# Mutations in a minibinder against a TP901-1 family phage major tail protein

Target sequence: MATHAGSEGKVFIGSDQVAEIKSWSMEITSDTVDASIIGTSWRKNQATIKGWSGSFDGFWDETDTTGQGALSAGGTVTLNLYPEGDDTGATYWSGDAIITSISYNASFDGLVEASFSFTGTGALTESTVA

Starting binder sequence: SNKKKEELEFEEFLRQFEKLMKKIAAAFKKGDLKAVLQLVAQAIELIARRLKKTKNPKHRRLVKFMLKDEKKFQKFVKKYLKEKKKKKKKSQ

Modelled complex:
Amino acid sequence: MATHAGSEGKVFIGSDQVAEIKSWSMEITSDTVDASIIGTSWRKNQATIKGWSGSFDGFWDETDTTGQGALSAGGTVTLNLYPEGDDTGATYWSGDAIITSISYNASFDGLVEASFSFTGTGALTESTVA
Amino acid sequence: SNKKKEELEFEEFLRQFEKLMKKIAAAFKKGDLKAVLQLVAQAIELIARRLKKTKNPKHRRLVKFMLKDEKKFQKFVKKYLKEKKKKKKKSQ
């Protein structure tokens, strides 16, 4: 079952927080279950994620070289996605992804908003902040 | 005024660019990297044309960044296509 997480939260590239992010969302495509496989061991294997992609949105910040600057096109980045902030005990998702596109809008007050789209390139793990 | 006209043209440019970015993201998600490269080339051309027409300093900084970023992404996609072909051969 695909999981969609849309909430205001934090986005990190490794240990570097991405500045000015207002929200993120993610679609998860899992191996939906081979219908010929039934049992407890099959439920454990169902947790294998086949794909994940999504976006995060915020205000464009030219000064954020370690966050937004690292999200401009190029290589794979390690994303850490926090739906409920990053206090001890909070859940987050971690994985390597490619930023596949960046789009922009001019807001009413003259600020530029940016939307960053990503596609996962490997495993996505759910973890808890220590 | 010329200021209002450039602002409206800039907003329209951003909307056109957003449409291309949505197509790129969809194509990348499907693994159609050749389609991605075609769309990226269109985006680079669109950005380059916008840069020639952009006088507002704030707009110019963004458009220059977009051009640099899209060219960098083009290089990345070519590399990623090569890596995906290796992975497919390995799984054969």
């Amino acid at each position: 079952m695909a999981t969609h997480a849309g909430s205001e939260g934090k986005v990190f590239i490794g240990s570097d927080q991405v500045a000015e992010i207002k929200s993120w969302s993610m679609e998860i495509t899992s191996d939906t279950v081979d219908a010929s496989i039934i049992g407890t061991s099959w439920r454990k294997n169902q947790a294998t994620i086949k794909g994940w992609s999504g976006s995060f949105d915020g205000f464009w910040d030219e000064t954020d070289t370690t966050g937004q600057g690292a999200l401009s096109a190029g290589g794979t980045v390690t994303l850490n996605l926090y739906p409920e902030g990053d206090d001890t005990g909070a859940t987050y998702w971690s994985g390597d992804a490619i930023i596949t596109s960046i789009s922009y809008n001019a807001s009413f007050d003259g600020l530029v908003e940016a939307s960053f789209s990503f596609t996962g390139t490997g495993a996505l793990t759910e973890s808890t902040v220590a | 005024s010329n200021k209002k006209k450039e602002e409206l043209e800039f907003e329209e440019f951003l909307r056109q660019f957003e449409k291309l970015m949505k197509k790129i993201a969809a194509a990348f998600k499907k693994g159609d990297l050749k389609a991605v490269l075609q769309l990226v080339a269109q985006a680079i051309e669109l950005i380059a044309r916008r840069l020639k027409k952009t006088k507002n300093p704030k707009h110019r900084r963004l458009v220059k960044f977009m051009l640099k970023d899209e060219k960098k992404f083009q290089k990345f996609v070519k590399k990623y296509l090569k890596e995906k072909k290796k992975k497919k051969k390995k799984s054969q």

The target is a phage major tail protein of the TP901-1 family, or possibly one domain of it. The site comprises strand residues between Ile98 and Ala106, together with nearby loops bearing Trp60, Glu62, Ser72 and Ala73. Helix 1 of the 92-residue binder lies along the strand residues, while helix 3 meets the loops and target Tyr104.

All structures and binding outcomes here are computed, and none has been tested by experiment. Each round mutates the running best and is compared with it.

## Round 1: L14F and R61V

Relative to the starting design, the L14F/R61V variant is predicted to bind less well. Binder Leu14 in helix 1 rests against target Tyr104 and Asn105, and binder Arg61 in helix 3 forms a salt bridge with target Glu62. The variant cannot be placed reliably. Added bulk, the lost charge or both could be responsible, and neither mutation is kept.

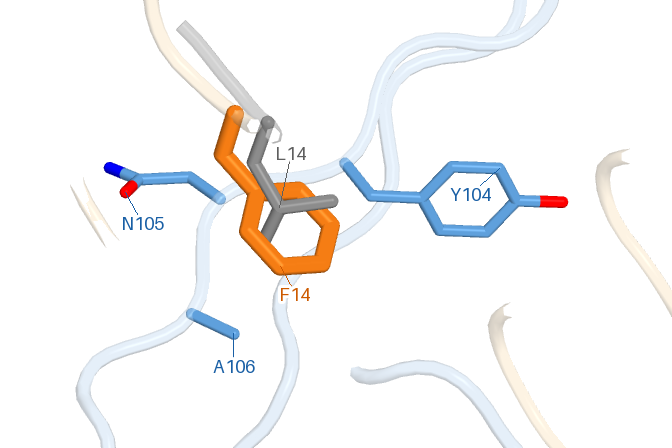
L14F beside target Tyr104, Asn105 and Ala106, with the old side chain gray, the new one orange and target residues blue. Each close-up shows one of several predicted models, with close polar atoms joined by dashes; the discussion ignores those that don't recur across predictions.

## Round 2: K58M

Incorporating K58M is not expected to alter affinity. In helix 3, the lysine only grazes target Gly110 and Leu111, whereas methionine settles against target Trp60 and Val112. This added hydrophobic contact brings no evident benefit, so the binder keeps Lys58.

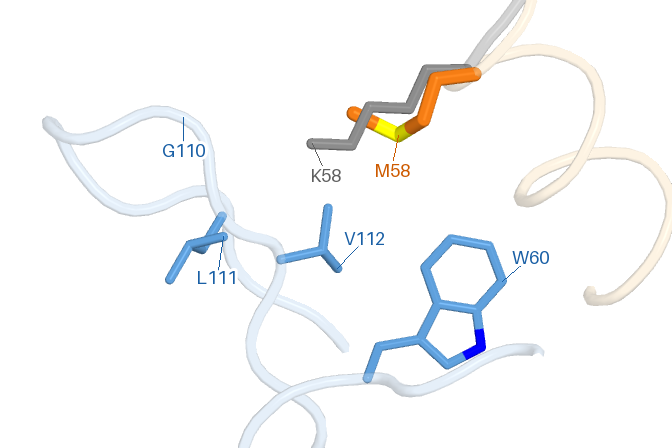
K58M with target Trp60, Gly110, Leu111 and Val112.

## Round 3: E18I and F73S

With E18I and F73S, the modelled complex seems much more loosely bound. Binder Glu18 originally contacts target Ser103, and binder Phe73 covers target Ala73. The variant, which has no dependable pose, gives up a polar group on helix 1 and an aromatic ring on helix 3. Either loss may matter, and both mutations are dropped.

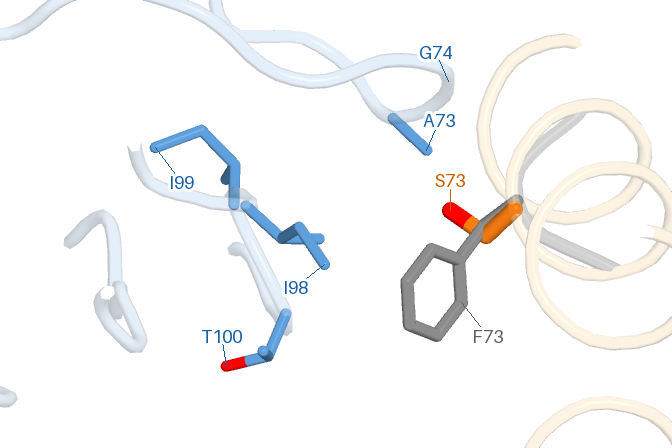
F73S laid onto the earlier design's pose, with target Ala73, Gly74, Ile98 and Thr100.

## Round 4: E18D

Consider E18D, which leaves predicted binding essentially unchanged. The shorter aspartate still touches target Ser103 and now hydrogen-bonds to it. Either acid appears to suit this small polar neighbour, and Glu18 stays in the binder.

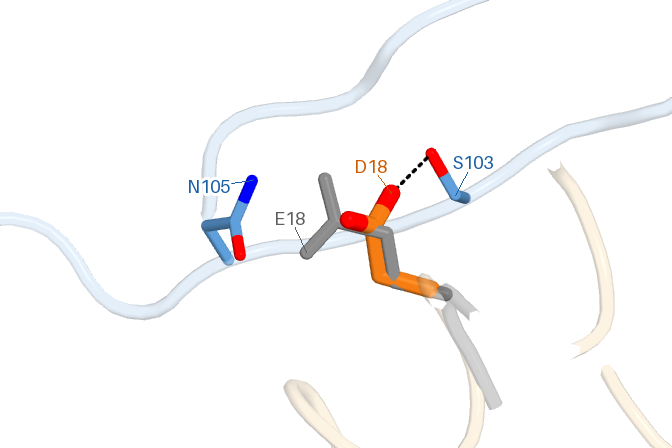
E18D with target Ser103 and Asn105.

## Round 5: I24V and K29H

The I24V/K29H variant does essentially nothing to predicted binding. In helix 1, isoleucine and valine alike only brush target Thr100. Binder Lys29 lies at the fringe of target Glu27 and Ser53, and histidine is just as marginal against Ser53 and Thr119. Such light contact probably explains the tolerance. Neither mutation is retained.

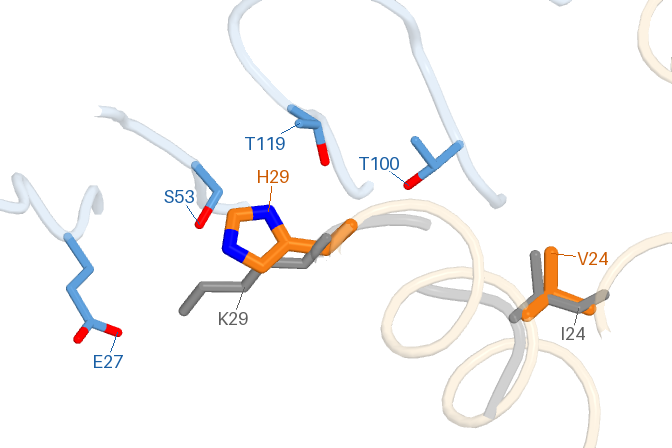
K29H and I24V with target Glu27, Ser53, Thr100 and Thr119.

## Round 6: F65A and F76R

Incorporating F65A and F76R is predicted to reduce affinity sharply. In helix 3, Phe65 lightly touches target Trp60 and Tyr104, while Phe76 lies against target Gly74 and Ile98. No convincing complex emerges for the variant, which is discarded. Removing two rings and putting a charge beside a nonpolar patch plausibly costs packing, although the two mutations cannot be judged separately.

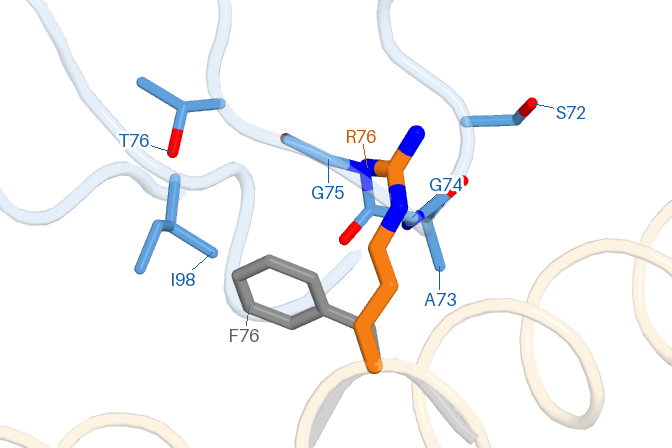
F76R laid onto the earlier design's pose, with target Ala73, Gly74, Gly75 and Ile98.

## Round 7: A25T

With A25T, the modelled complex seems far more tightly bound. Ala25 in helix 1 scarcely reaches target Thr100 and Ser101, but threonine hydrogen-bonds to both. A short hydroxyl side chain apparently matches this polar stretch of strand, enough to outweigh a lost hydrogen bond from binder Asp69 to the backbone of target Ala73. This variant becomes the running best.

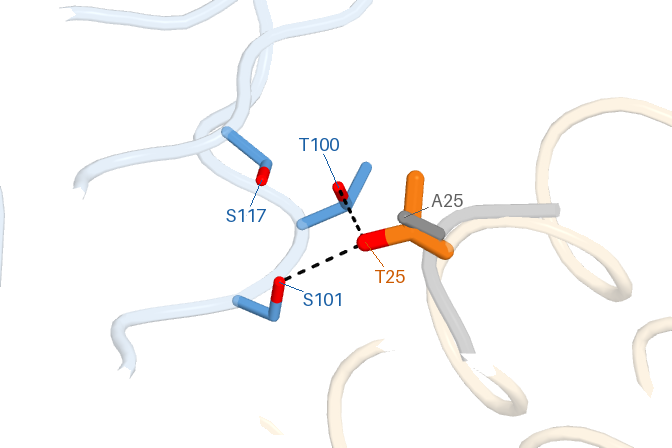
A25T with target Thr100, Ser101 and Ser117.

## Round 8: M21L

Next is M21L, which greatly hurts predicted binding. Met21, one turn from Thr25 in helix 1, leans on target Ser101, and with leucine the binder's placement becomes uncertain. Both residues are hydrophobic, so shape is the likelier cause: flexible, unbranched methionine may fit where branched leucine cannot. Met21 stays.

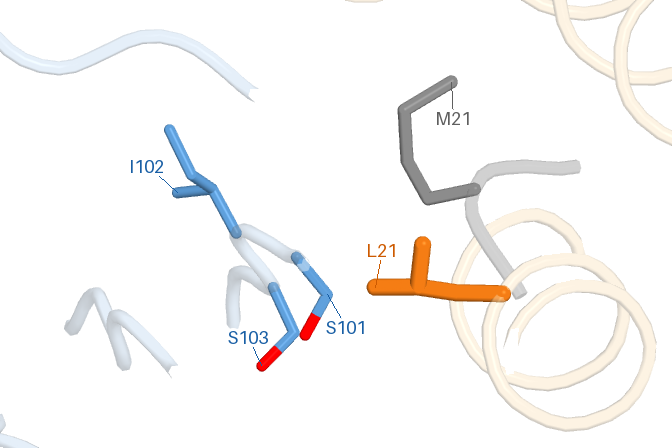
M21L with target Ser101, Ile102 and Ser103.

## Round 9: H59Y and F65H

Relative to the running best, the H59Y/F65H variant has essentially no effect on computed binding. Position 59 in helix 3 makes no consistent target contact with either residue. Binder Phe65, which now sits against target Trp60 and Ser72, gives way to a histidine that hydrogen-bonds to target Tyr104. Contacts gained and lost elsewhere may offset one another, and neither mutation is carried forward.

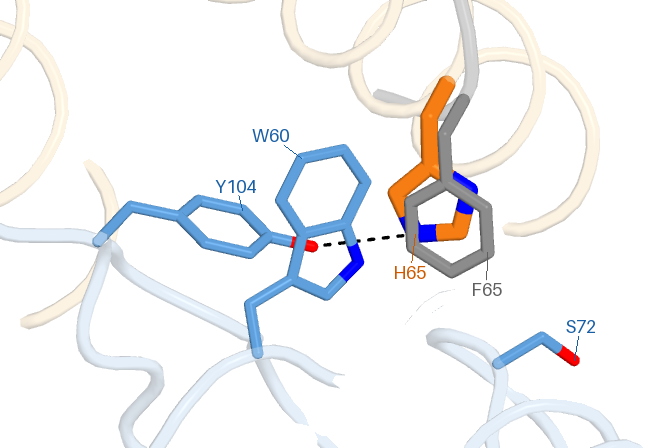
F65H with target Trp60, Ser72 and Tyr104.

## Round 10: K29E

Incorporating K29E is expected to reduce affinity. In the running best, Lys29 hydrogen-bonds to target Ser53. Glutamate also makes that bond and adds contact with target Thr119, so the contacts do not explain the decline. Repulsion from nearby target Glu27 is possible and would fit the earlier tolerance of histidine. The mutation is dropped.

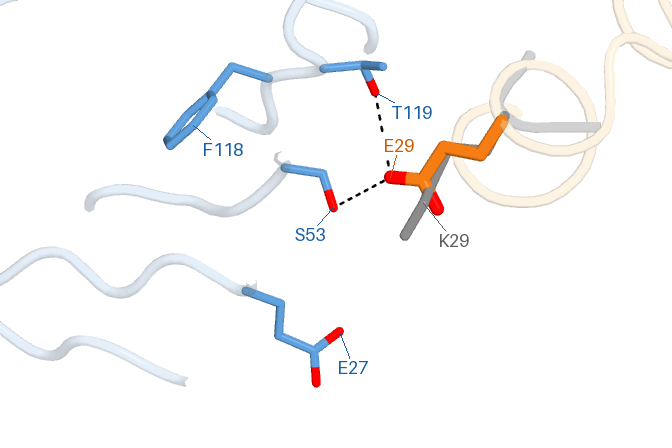
K29E with target Glu27, Ser53, Phe118 and Thr119.

## Round 11: R61N

With R61N, the modelled complex seems more loosely bound. Arginine's salt bridge to target Glu62 disappears, and the short, neutral asparagine only skims target Trp60 and Glu62. Binder Tyr80 also loses contact with target Ile98. The charge pair therefore appears useful, consistent with round 1, and Arg61 is retained.

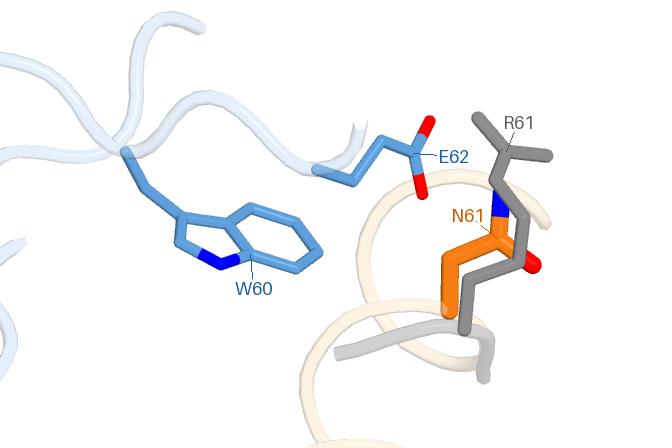
R61N with target Trp60 and Glu62.

## Round 12: E7I and F28N

Consider E7I with F28N, a pair that severely weakens predicted binding. In helix 1, Glu7 hardly meets target Ala106, whereas Phe28 covers target Ile98 and Thr100. The variant has no well-defined pose and is discarded. Loss of the ring's nonpolar surface is a plausible cause, but a contribution from E7I cannot be excluded.

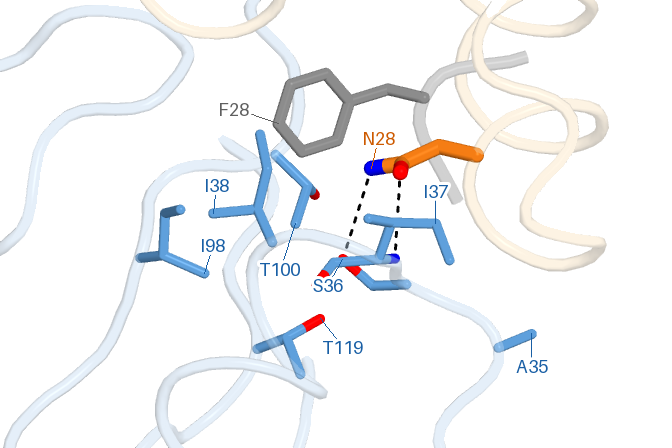
F28N with target residues including Ile98, Thr100 and Thr119.

## Round 13: F65M and F73Y

The F65M/F73Y variant improves predicted binding over the running best. At binder position 65, methionine keeps the contact with target Trp60 and trades Ser72 for Tyr104, placing a flexible chain against two aromatic rings. Binder Phe73, by now resting on target Thr100, becomes a tyrosine that also covers target Ala73 and Gly74 and hydrogen-bonds to the Thr100 backbone.

Elsewhere, binder Phe17 and Met21 gain contact with target Ser103, and binder Lys58 with target Trp60, while binder Lys72, Phe76 and Tyr80 lose some packing. Neither mutation can be credited alone, and both enter the running best.

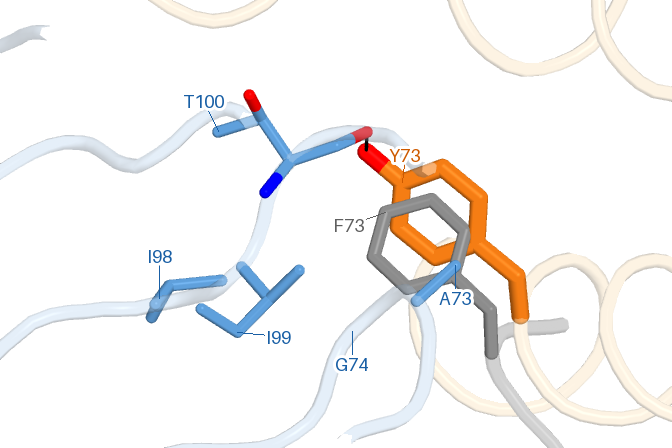
F73Y with target Ala73, Gly74, Ile98 and Thr100.

## Round 14: L62Y

Incorporating L62Y is predicted to lower affinity greatly. Leu62 in helix 3 nestles against target Trp60 and Tyr104, and the tyrosine variant cannot be positioned with confidence. The space beside these rings may be too tight for another large, rigid side chain. Leu62 stays.

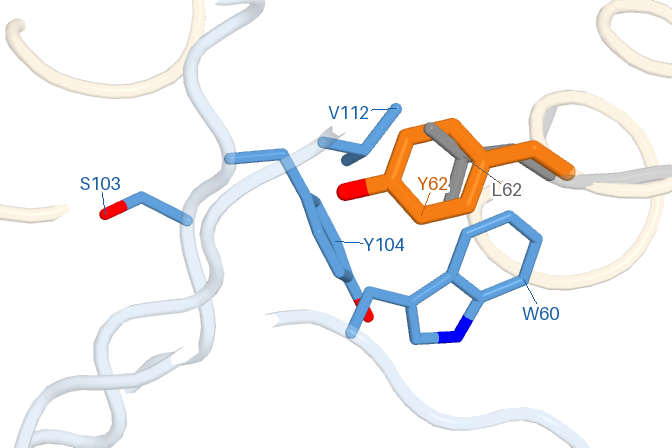
L62Y laid onto the earlier design's pose, with target Trp60, Ser103, Tyr104 and Val112.

## Round 15: L14Y

With L14Y, the modelled complex seems far more loosely bound. Binder Leu14 spans target Tyr104, Asn105 and Ala106, whereas tyrosine yields no reliable arrangement and is not kept. An aromatic ring may be too bulky against this strand, which would also fit the variant containing L14F in round 1.

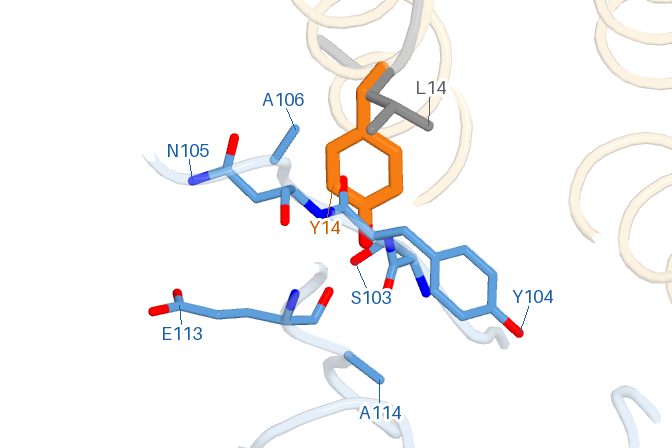
L14Y laid onto the earlier design's pose, with target Tyr104, Asn105, Ala106 and Glu113.

## Round 16: E11Q

Next is E11Q, which helps predicted binding. In helix 1, glutamate and glutamine both lie against target Ala106, and a salt bridge between binder Lys29 and target Glu27 is lost, so the contacts do not account for the gain. Removing a negative charge near an acidic target may be favorable. The mutation joins the running best.

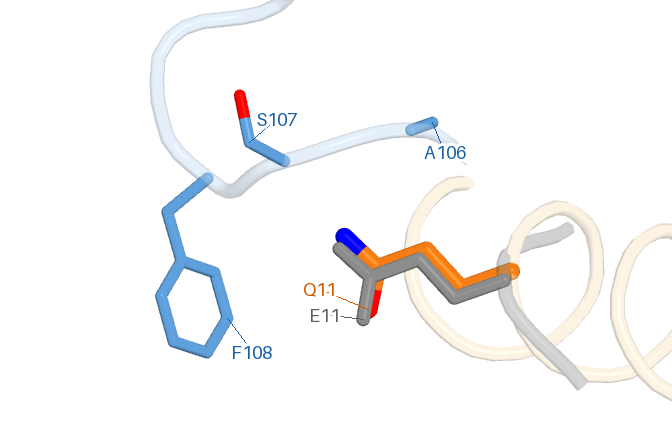
E11Q with target Ala106, Ser107 and Phe108.

## Round 17: E70W

Relative to the running best, the E70W variant reduces computed binding. Glu70 in helix 3 makes only glancing contact with target Ala73, while tryptophan presses on both Ala73 and Ser101. Other contacts form too, but binder Phe17 and Met21 lose their packing against target Ser103, as does binder Tyr73 against target Thr100. The large ring may disturb the seating of both helices, and it is not retained.

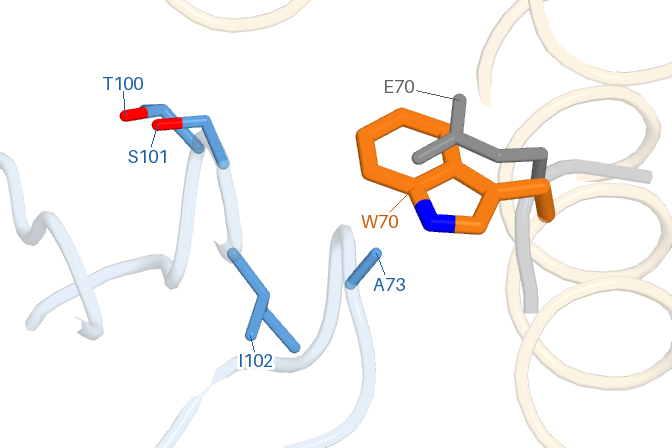
E70W with target Ala73, Thr100, Ser101 and Ile102.

## The resulting design

The best design comes from round 16 and carries E11Q, A25T, F65M and F73Y. Its interface is modelled with confidence, and it is predicted to bind far better than the starting design.

Final binder sequence: SNKKKEELEFQEFLRQFEKLMKKITAAFKKGDLKAVLQLVAQAIELIARRLKKTKNPKHRRLVKMMLKDEKKYQKFVKKYLKEKKKKKKKSQ

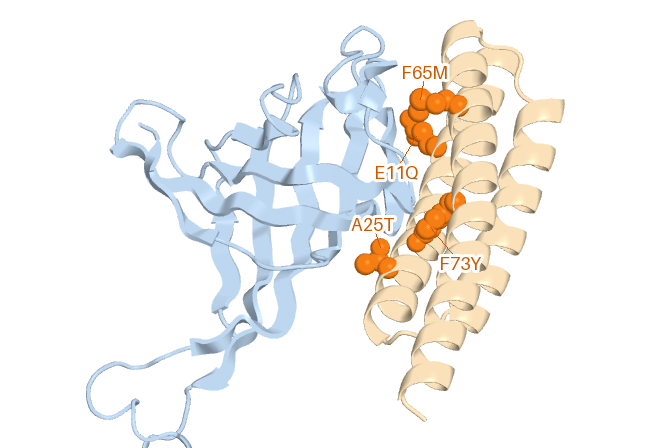
The whole final complex, with the target pale blue, the binder pale orange and the side chains that differ from the start as orange spheres.

## What this target wants from a binder

On helix 1, the predictions favor side chains closely fitted to the target's strand. The clearest gain comes from Thr25, a small hydrogen-bonding residue facing target Thr100 and Ser101. Binder Leu14 and Met21 provide packing that seems sensitive to shape, and binder Phe28 covers target Ile98. At position 11, neutral glutamine is preferred to glutamate, while position 18 accepts either acid.

On helix 3, the predictions favor a long, positive Arg61 opposite target Glu62 and an aliphatic Leu62 against target Trp60 and Tyr104. Binder Met65 and Tyr73 are favored as a pair, supplying flexible packing and a hydrogen bond to the target backbone, and binder Phe76 adds nonpolar cover over target Gly74 and Ile98.

The predictions argue against large rings at binder positions 14, 62 and 70, leucine at 21, glutamate at 29 and loss of the charge at 61. Replacing the rings at 28, 73 or 76 with polar, nonaromatic residues also looks risky, although each was tested only alongside another mutation. Extra contact alone does not ensure better predicted binding.